The binder covers a stretch of a Citrobacter farmeri fimbrial protein made up of strands, a short helix and the adjoining loops. All structures and effects on binding described here come from computational prediction, not experiment.

Target sequence: MKAKLLGALLMYFTVNSHSYAADPSYNVKFTGKIVSSTCEISTDSTNQTVPLGDHISSDFSAIGVTTQPVNFKIKLMNCSDKVSGASLTFTGDTDTDDATLLALSDTGMGSSGILATGLGVQLLDKNKNSLSLNKPVLSSLTTGDNTLDYYLRYKSTKSVVTAGDATAVMYFDIQYQ

Starting binder, a 63-residue minibinder: SKRYLIVILSDDYEEEVEEGIDEEGRRIRIKYLRKGNKVLIIIQRDNDDKYDYELIEIEEDDN

The predicted pose of the binder on its target:
């Protein structure tokens, strides 16, 4: 009688669904439109390569020496009229000597196969103020297209910087408000 | 939430981008970063609500 149990279970499920069909709320037509409170990130912003240039290790003559900042952009298109801002979090491993810096890491993309030491990558906002990794950063957004500006640069963490590959990987995510 | 990739390099590279559909019907974007005989391949797959990134370095033979 196993087939009767299976048929009873399916019939019970459908009977419960039909019971709700007799409720007066079933005669009310609800109309509405679900609108997005988000933006469309540009394809080029989803996968960026930021070259910070070549630098001579002896130019980092003290702790806290920085290179010229390099701009990168995050383009948010077609932002709905329901969005007022975004929370961006840039994620990566931090430098052991300066936790505000992105640690260098081997991307497999290096000429020597040996990482430089005594350096990290500093993230900056549009005003070139330091940003923390792994913490949300708020930006105001307007309806339509928005361009968010950030900068990256090398920063020494030791008085002696050793030559090598100065590569790193960082991710970011966006939560719209 | 969807996360996005930023790769930091010390050197400039030549960049080439391809787009396509994988065997499972997902949109993919492949970026090739070339300098000398080294190529970094970045494979980005669109998995509905997030991107998956695969980074592959190859070193082409010198001949």
């Amino acid at each position: 009688m196993k087939a009767k149990l299976l048929g009873a279970l399916l019939m019970y499920f459908t009977v419960n669904s039909h019971s709700y069909a007799a409720d007066p709320s079933y005669n009310v037509k609800f109309t509405g439109k679900i609108v997005s409170s988000t933006c469309e990130i540009s394809t080029d912003s989803t996968n960026q390569t930021v070259p910070l240039g070549d630098h001579i290790s002896s130019d980092f003559s003290a702790i806290g020496v920085t290179t010229q900042p390099v701009n990168f952009k995050i383009k948010l298109m077609n932002c709905s009229d329901k969005v007022s801002g975004a929370s961006l979090t840039f994620t990566g491993d931090t430098d052991t000597d300066d936790a505000t810096l992105l640690a260098l890491s081997d991307t497999g993309m290096g000429s020597s196969g040996i990482l430089a030491t005594g350096l990290g990558v500093q993230l900056l906002d549009k005003n070139k103020n330091s940003l923390s990794l792994n913490k949300p950063v708020l930006s105001s957004l307007t309806t339509g297209d928005n361009t968010l500006d950030y900068y990256l640069r090398y920063k020494s963490t030791k008085s002696v910087v050793t030559a090598g590959d100065a590569t790193a990987v960082m991710y970011f995510d966006i939560q719209y408000q | 939430s969807k996360r996005y990739l930023i790769v930091i390099l010390s050197d400039d590279y030549e960049e080439e981008v391809e787009e396509g559909i994988d065997e499972e019907g997902r949109r993919i974007r492949i970026k090739y970063l070339r300098k000398g005989n080294k190529v970094l391949i970045i494979i980005q797959r669109d998995n509905d609500d997030k991107y998956d990134y695969e980074l592959i370095e190859i070193e082409e033979d010198d001949n």

Residues written as a letter and number, such as F172, belong to the target, and binder residues are given by position. The binder's first strand hydrogen-bonds, backbone to backbone, with target segments T46–L52 and A168–F172. Each variant is made from and compared with the working design, the best so far.

## Variant 1

The mutations are I to R at position 8, which contacts L52, L152 and A168, and Y to N at position 53, which contacts Y171 and bonds to the T46 backbone. Predicted affinity falls sharply, and no reliable complex emerges. Placing a charge among nonpolar residues is a likely cause, though the lost aromatic ring may also matter.

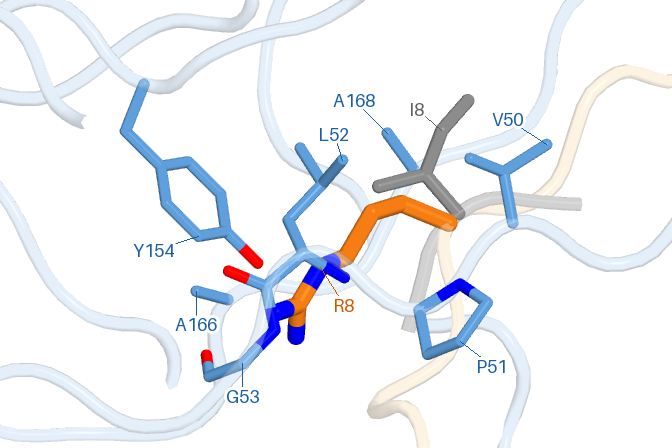
I to R at position 8, overlaid on the earlier pose near L52, Y154 and A168, with the old side chain gray, the new one orange and target residues blue. Here and below, any dashes link polar atoms that lie close in one sampled model; some don't hold up in repeat predictions, and the text doesn't count them.

## Variant 2

I to F at position 6 alters a side chain lying against F72, F90, M170 and F172, and V to Q at position 7 alters a residue backbone-paired with Q48 and V50. Together they strongly disfavor predicted binding. The binder cannot be placed with confidence, perhaps because the rigid ring fits poorly where isoleucine sat.

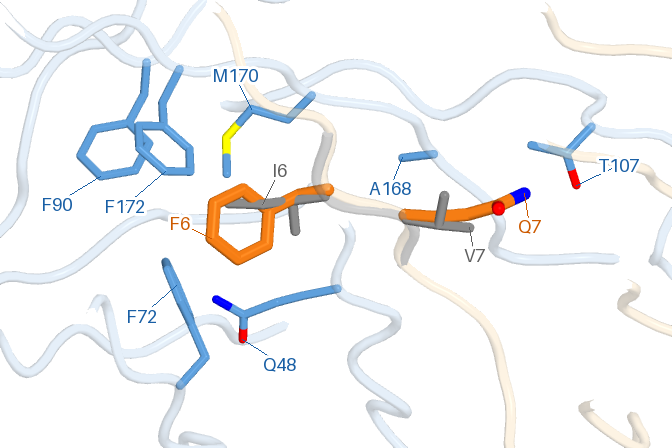
I to F at position 6 and V to Q at position 7, with Q48, F72, F90, M170 and F172.

## Variant 3

S to P at position 10 changes a loop residue backbone-bonded to G53 and D54, and E to H at position 57 changes a neighbor of G108. R to P at position 27 and D to E at position 52 involve no steady contacts. The predicted effect is about neutral, and the working design stays. Proline loses the backbone bonds while histidine still meets G108, suggesting that this loop has some latitude.

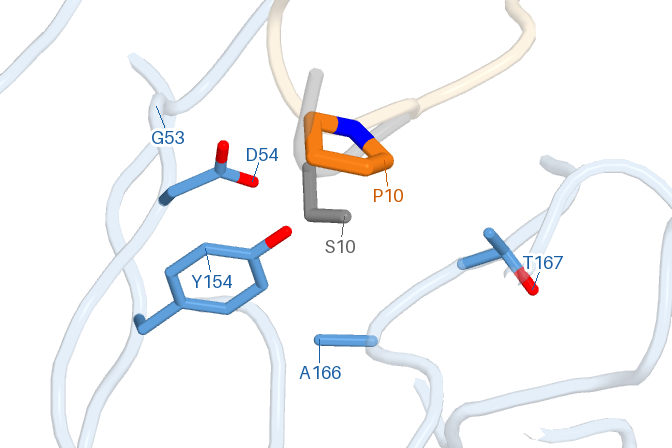
S to P at position 10, with G53, D54 and A166.

## Variant 4

Consider Y to H at position 4 (against I41, T46, F172 and I174), D to G at position 11 (near the like-charged D54), K to S at position 31 (bonded to the N47 backbone) and Q to V at position 44 (bonded to T46). The set greatly worsens modelled binding. Histidine no longer reaches I174, and the hydrogen bonds from positions 31, 44 and 53 disappear. These losses plausibly outweigh any relief of repulsion at position 11.

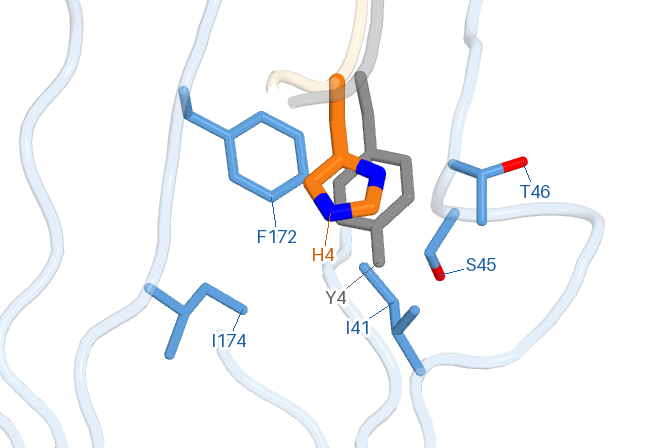
Y to H at position 4, with I41, T46, F172 and I174.

## Variant 5

L to V at position 5 and L to F at position 9 alter strand residues that contact Y171 and T49/M109, respectively. They come with V to F at position 39, which grazes M109, and Q to D at position 44, which bonds to T46. Predicted affinity drops steeply, leaving no dependable pose. Altered packing along the paired strand could be responsible, but no mutation is isolated.

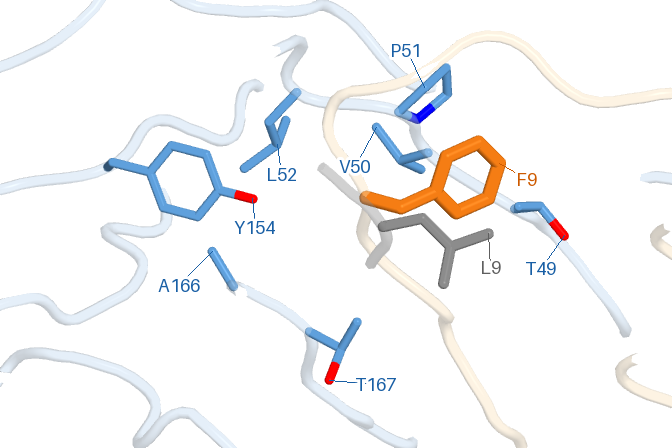
L to F at position 9, overlaid on the earlier pose near T49, P51 and T167.

## Variant 6

The same leucines change through L to I at position 5 and L to Y at position 9. Added are D to Y at position 12 and L to H at position 55, which only brush P51 and V169, respectively. The combination heavily disfavors computed binding, and the placement is uncertain. As in variant 5, a β-branched residue at position 5 accompanies a ring at position 9, and either may fit poorly.

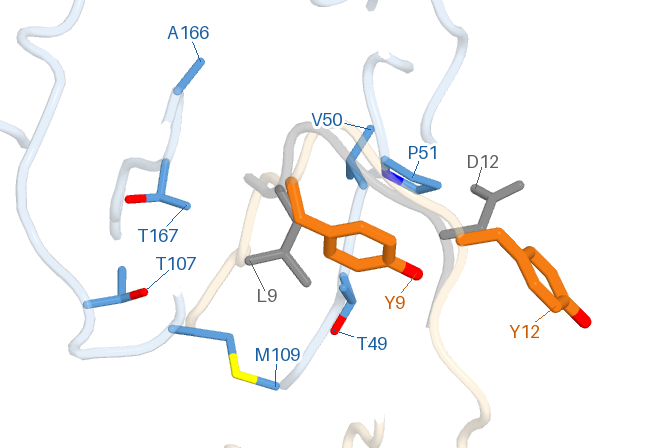
L to Y at position 9 and D to Y at position 12, overlaid on the earlier pose near T49, P51 and M109.

## Variant 7

L to V at position 33 shortens a side chain resting on T49, and E to V at position 57 replaces an acid beside G108. The predicted effect is favorable, and this becomes the working design. Valine at position 57 reaches M109 as well as G108, while position 33 loosens its contact with T49. Tyrosine at position 13 shifts from M109 to T49 and P51. A nonpolar neighbor probably suits M109 better than a carboxylate, although the two mutations are not separated.

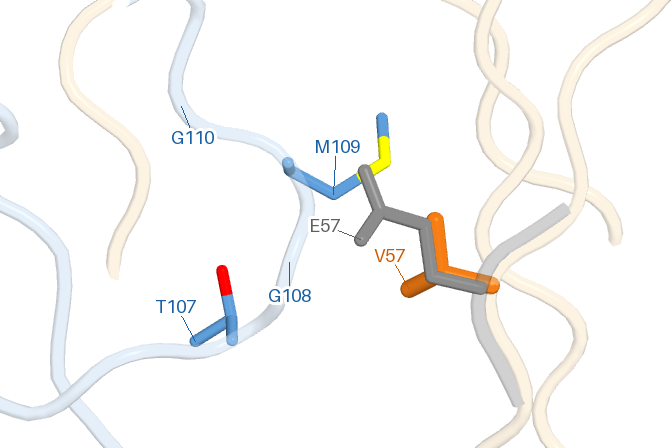
E to V at position 57, with G108 and M109.

## Variant 8

Consider I to E at position 8, now touching V121 as well as L52, L152 and A168, with D to S at position 11, near D54. The pair worsens predicted binding. Glutamate keeps the backbone bond to A168 but loses V121. The cost of burying a charge probably exceeds any benefit from removing the acid near D54.

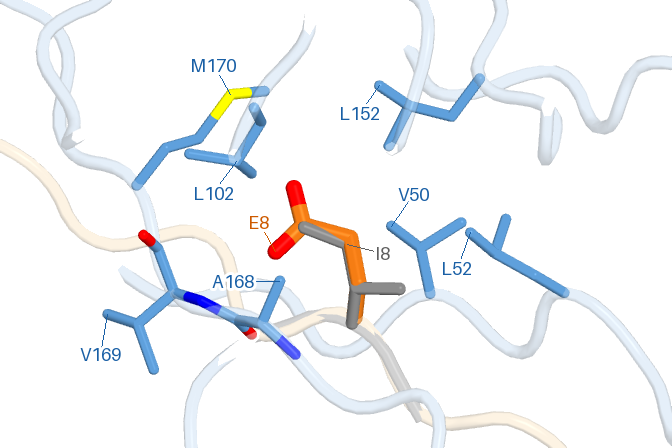
I to E at position 8, with L52, L152 and A168.

## Variant 9

This variant combines L to I at position 5 (against Y171), L to F at position 9 (against T49 and M109), R to L at position 27 (no steady contact) and V to I at position 57 (against G108 and M109). Predicted affinity decreases greatly. Strand pairing persists, position 5 gains N47 and V169, and position 57 gains T107. The contacts do not explain the loss, though it echoes variants 5 and 6.

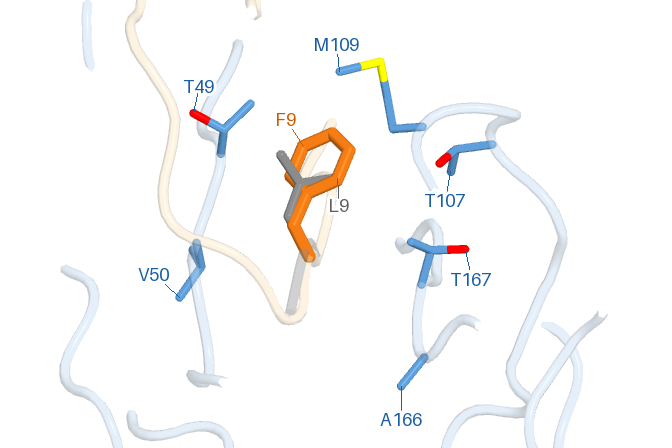
L to F at position 9, with T49, M109 and T167.

## Variant 10

L to I at position 5 and V to L at position 7 alter residues backbone-paired along T46–V50. They are joined by E to D at position 23, which has no steady contact, and Q to F at position 44, which bonds to T46. These strongly disfavor modelled binding. Leucine reaches T49 and T107, but position 4 loses I174, position 9 loses M109, and phenylalanine cannot keep the T46 bond. The strand may be seated less well.

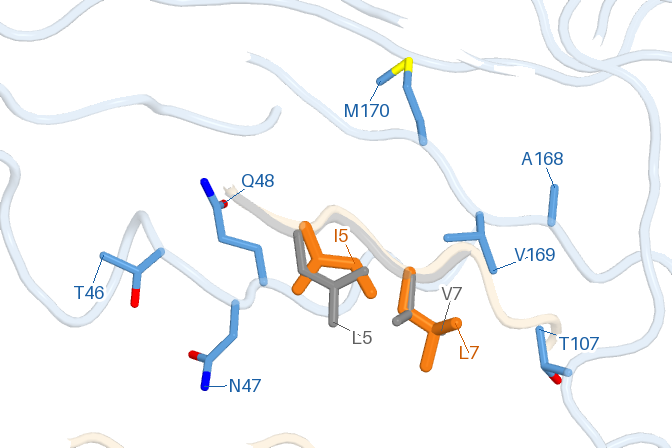
L to I at position 5 and V to L at position 7, with N47, Q48, T107 and V169.

## Variant 11

S to D at position 10 changes the residue backbone-bonded to G53 and D54, and D to E at position 61 changes one with no steady contact. The computed effect is favorable, and both mutations enter the working design. Aspartate keeps the D54 bond, gives up G53, and both touches A166 and bonds to its backbone. Lysine at position 35 gains a bond to the M109 backbone. This anchoring plausibly outweighs the like charge of nearby D165.

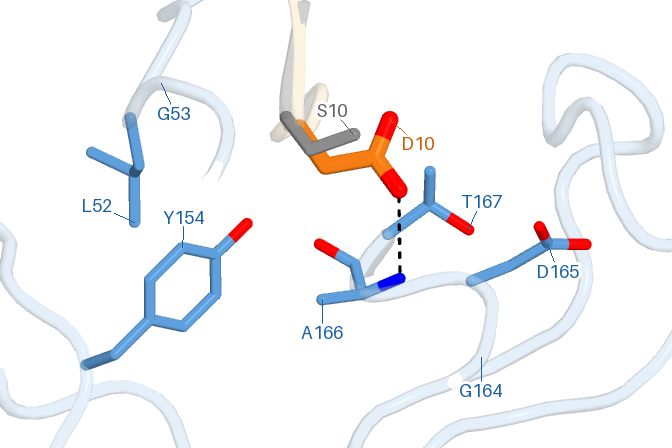
S to D at position 10, with G53, D165 and A166.

## Variant 12

Consider Y to F at position 13, which lies on T49 and P51 and bonds to the T49 backbone. Its companions, G to E at position 20, R to P at position 27 and D to E at position 48, lack steady contacts. The set improves predicted binding and is carried forward. Phenylalanine keeps the packing without the hydrogen bond, while position 7 gains T49 and position 9 gains T167. The hydroxyl seems dispensable, but the gain could also come from effects on the binder's own fold.

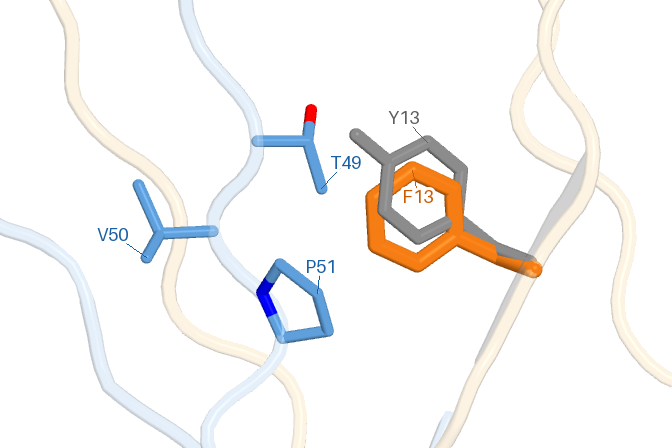
Y to F at position 13, with T49, V50 and P51.

## Variant 13

The mutations are Y to F at position 4, against I41, T46, F172 and I174, and L to H at position 5, against Y171. Predicted affinity is much reduced. Both retain their contacts, histidine adds N47, and position 9 loses T167, which hardly accounts for so large a drop. A more polar side chain may suit Y171 less well, or the tyrosine hydroxyl may matter.

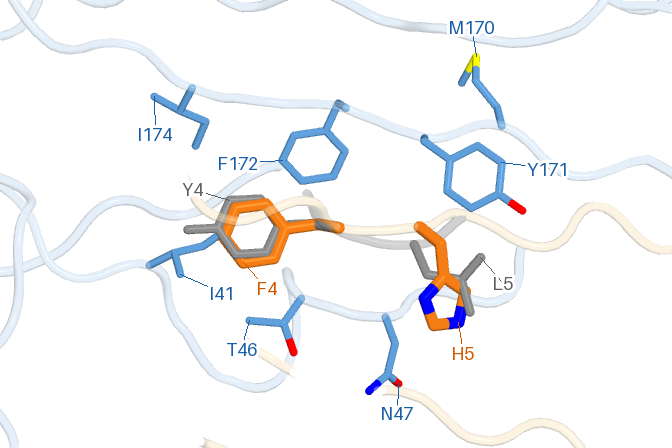
Y to F at position 4 and L to H at position 5, with I41, Y171, F172 and I174.

## Variant 14

I to E at position 6 and I to V at position 8 alter the side chains facing the nonpolar clusters around F72 and L152. The pair severely disfavors predicted binding, and no trustworthy arrangement is found. A carboxylate among aromatic rings is the likelier problem, though the shorter valine may also leave a gap.

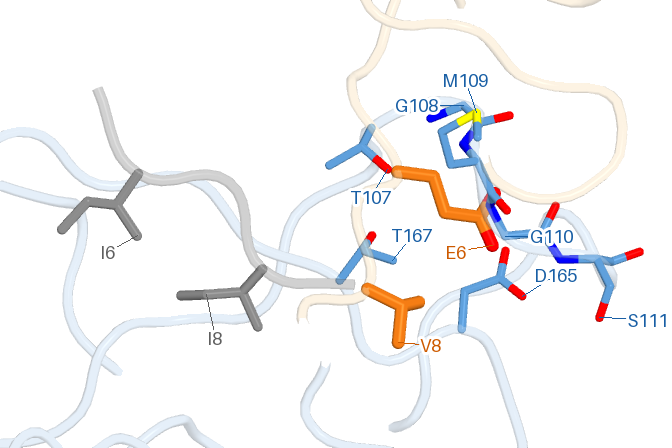
I to E at position 6 and I to V at position 8, overlaid on the earlier pose, with T107, M109, D165 and T167 drawn.

## Variant 15

I to Q at position 6 (against F72, F90, M170 and F172) comes with K to E at position 2 (grazing F172 and D173), F to Y at position 13 (on T49 and P51) and K to I at position 35 (bonded to the M109 backbone). The modelled effect is very unfavorable. Glutamine loses F90, position 8 loses V121, and position 35 trades its bond for packing. New polar contacts to T49, D173 and I174 apparently cannot offset poorer nonpolar filling.

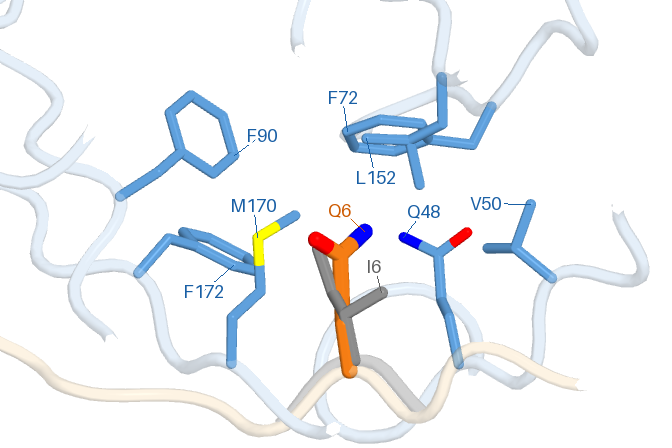
I to Q at position 6, with F72, F90, M170 and F172.

## Variant 16

Consider I to S at position 6, in the same aromatic cluster, with K to H at position 35, bonded to the M109 backbone. Predicted binding worsens greatly. Serine retains only M170, histidine loses the bond, and positions 7, 8 and 9 each shed a contact. An underfilled pocket probably loosens the strand.

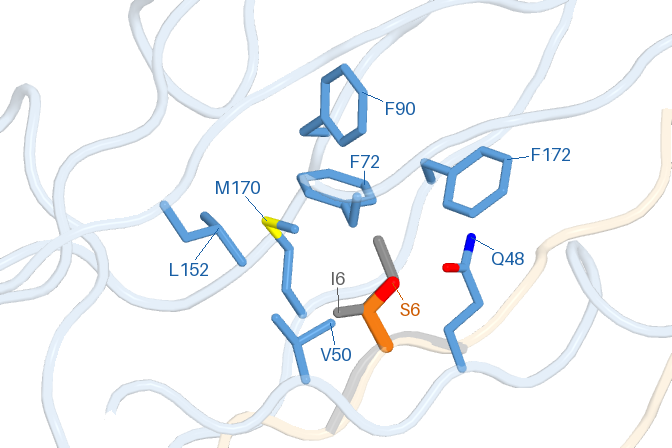
I to S at position 6, with F72, F90, M170 and F172.

## Variant 17

The mutations are S to V at position 1 (brushing D173), F to N at position 13 (on T49 and P51), K to R at position 38 (against M109 and bonded to the G108 and G110 backbones) and I to W at position 42 (against N47). Predicted affinity falls sharply, and the model finds no convincing complex. Losing the ring at position 13 or adding bulk at positions 38 and 42 could each contribute.

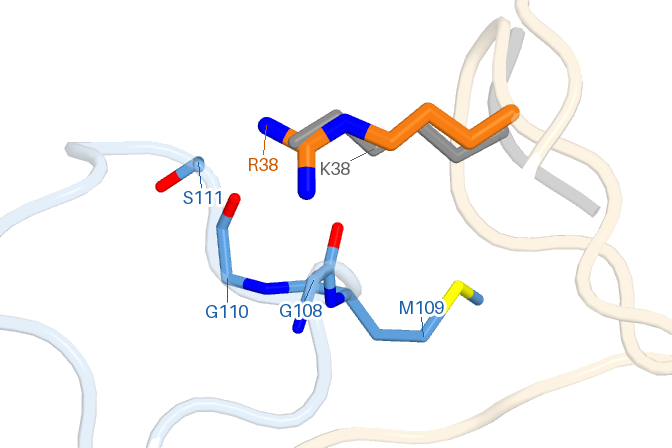
K to R at position 38, overlaid on the earlier pose near G108, M109 and G110.

## Final design

The best design is variant 12, which also carries the mutations of variants 7 and 11. It is predicted to bind far better than the start, with a confidently modelled interface.

Final sequence: SKRYLIVILDDDFEEEVEEEIDEEGRPIRIKYVRKGNKVLIIIQRDNEDKYDYELIVIEEEDN

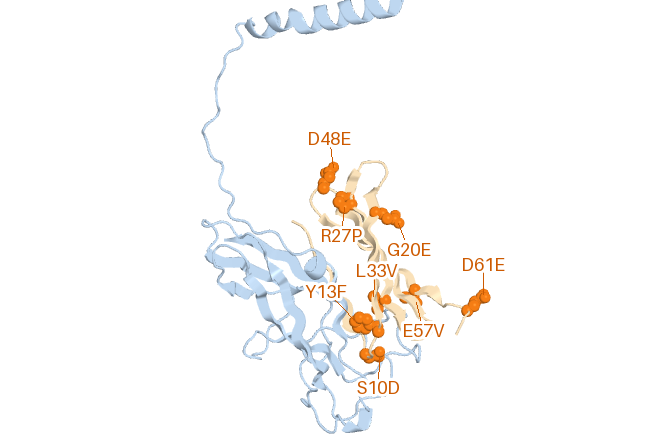
The final complex, with the target pale blue, the binder pale orange and side chains that differ from the start as orange spheres.

## What the target wants

The predictions favor a binder strand, positions 4 to 9, paired with both T46–L52 and A168–F172. Isoleucine suits position 6, against F72, F90, M170 and F172, and position 8, against L52, V121, L152 and A168. Tyrosine at position 4, leucine at positions 5 and 9 and valine at position 7 complete the strand. Every variant altering this stretch fares worse in the predictions, although each carries more than one mutation.

The predicted gains come from outside that strand, in designs with aspartate at position 10 bonding to A166, phenylalanine at position 13 over T49 and P51, and valine at positions 33 and 57 beside T49 and M109. The best design also keeps polar side chains at positions 31, 35, 38, 44 and 53 that bond to the T46–N47 and G108–G110 segments.

The predictions argue against charge at positions 6 and 8, polar, small or aromatic replacements at position 6, and, less certainly, β-branching at position 5 or rings at position 9. Extra contacts alone do not ensure better predicted binding.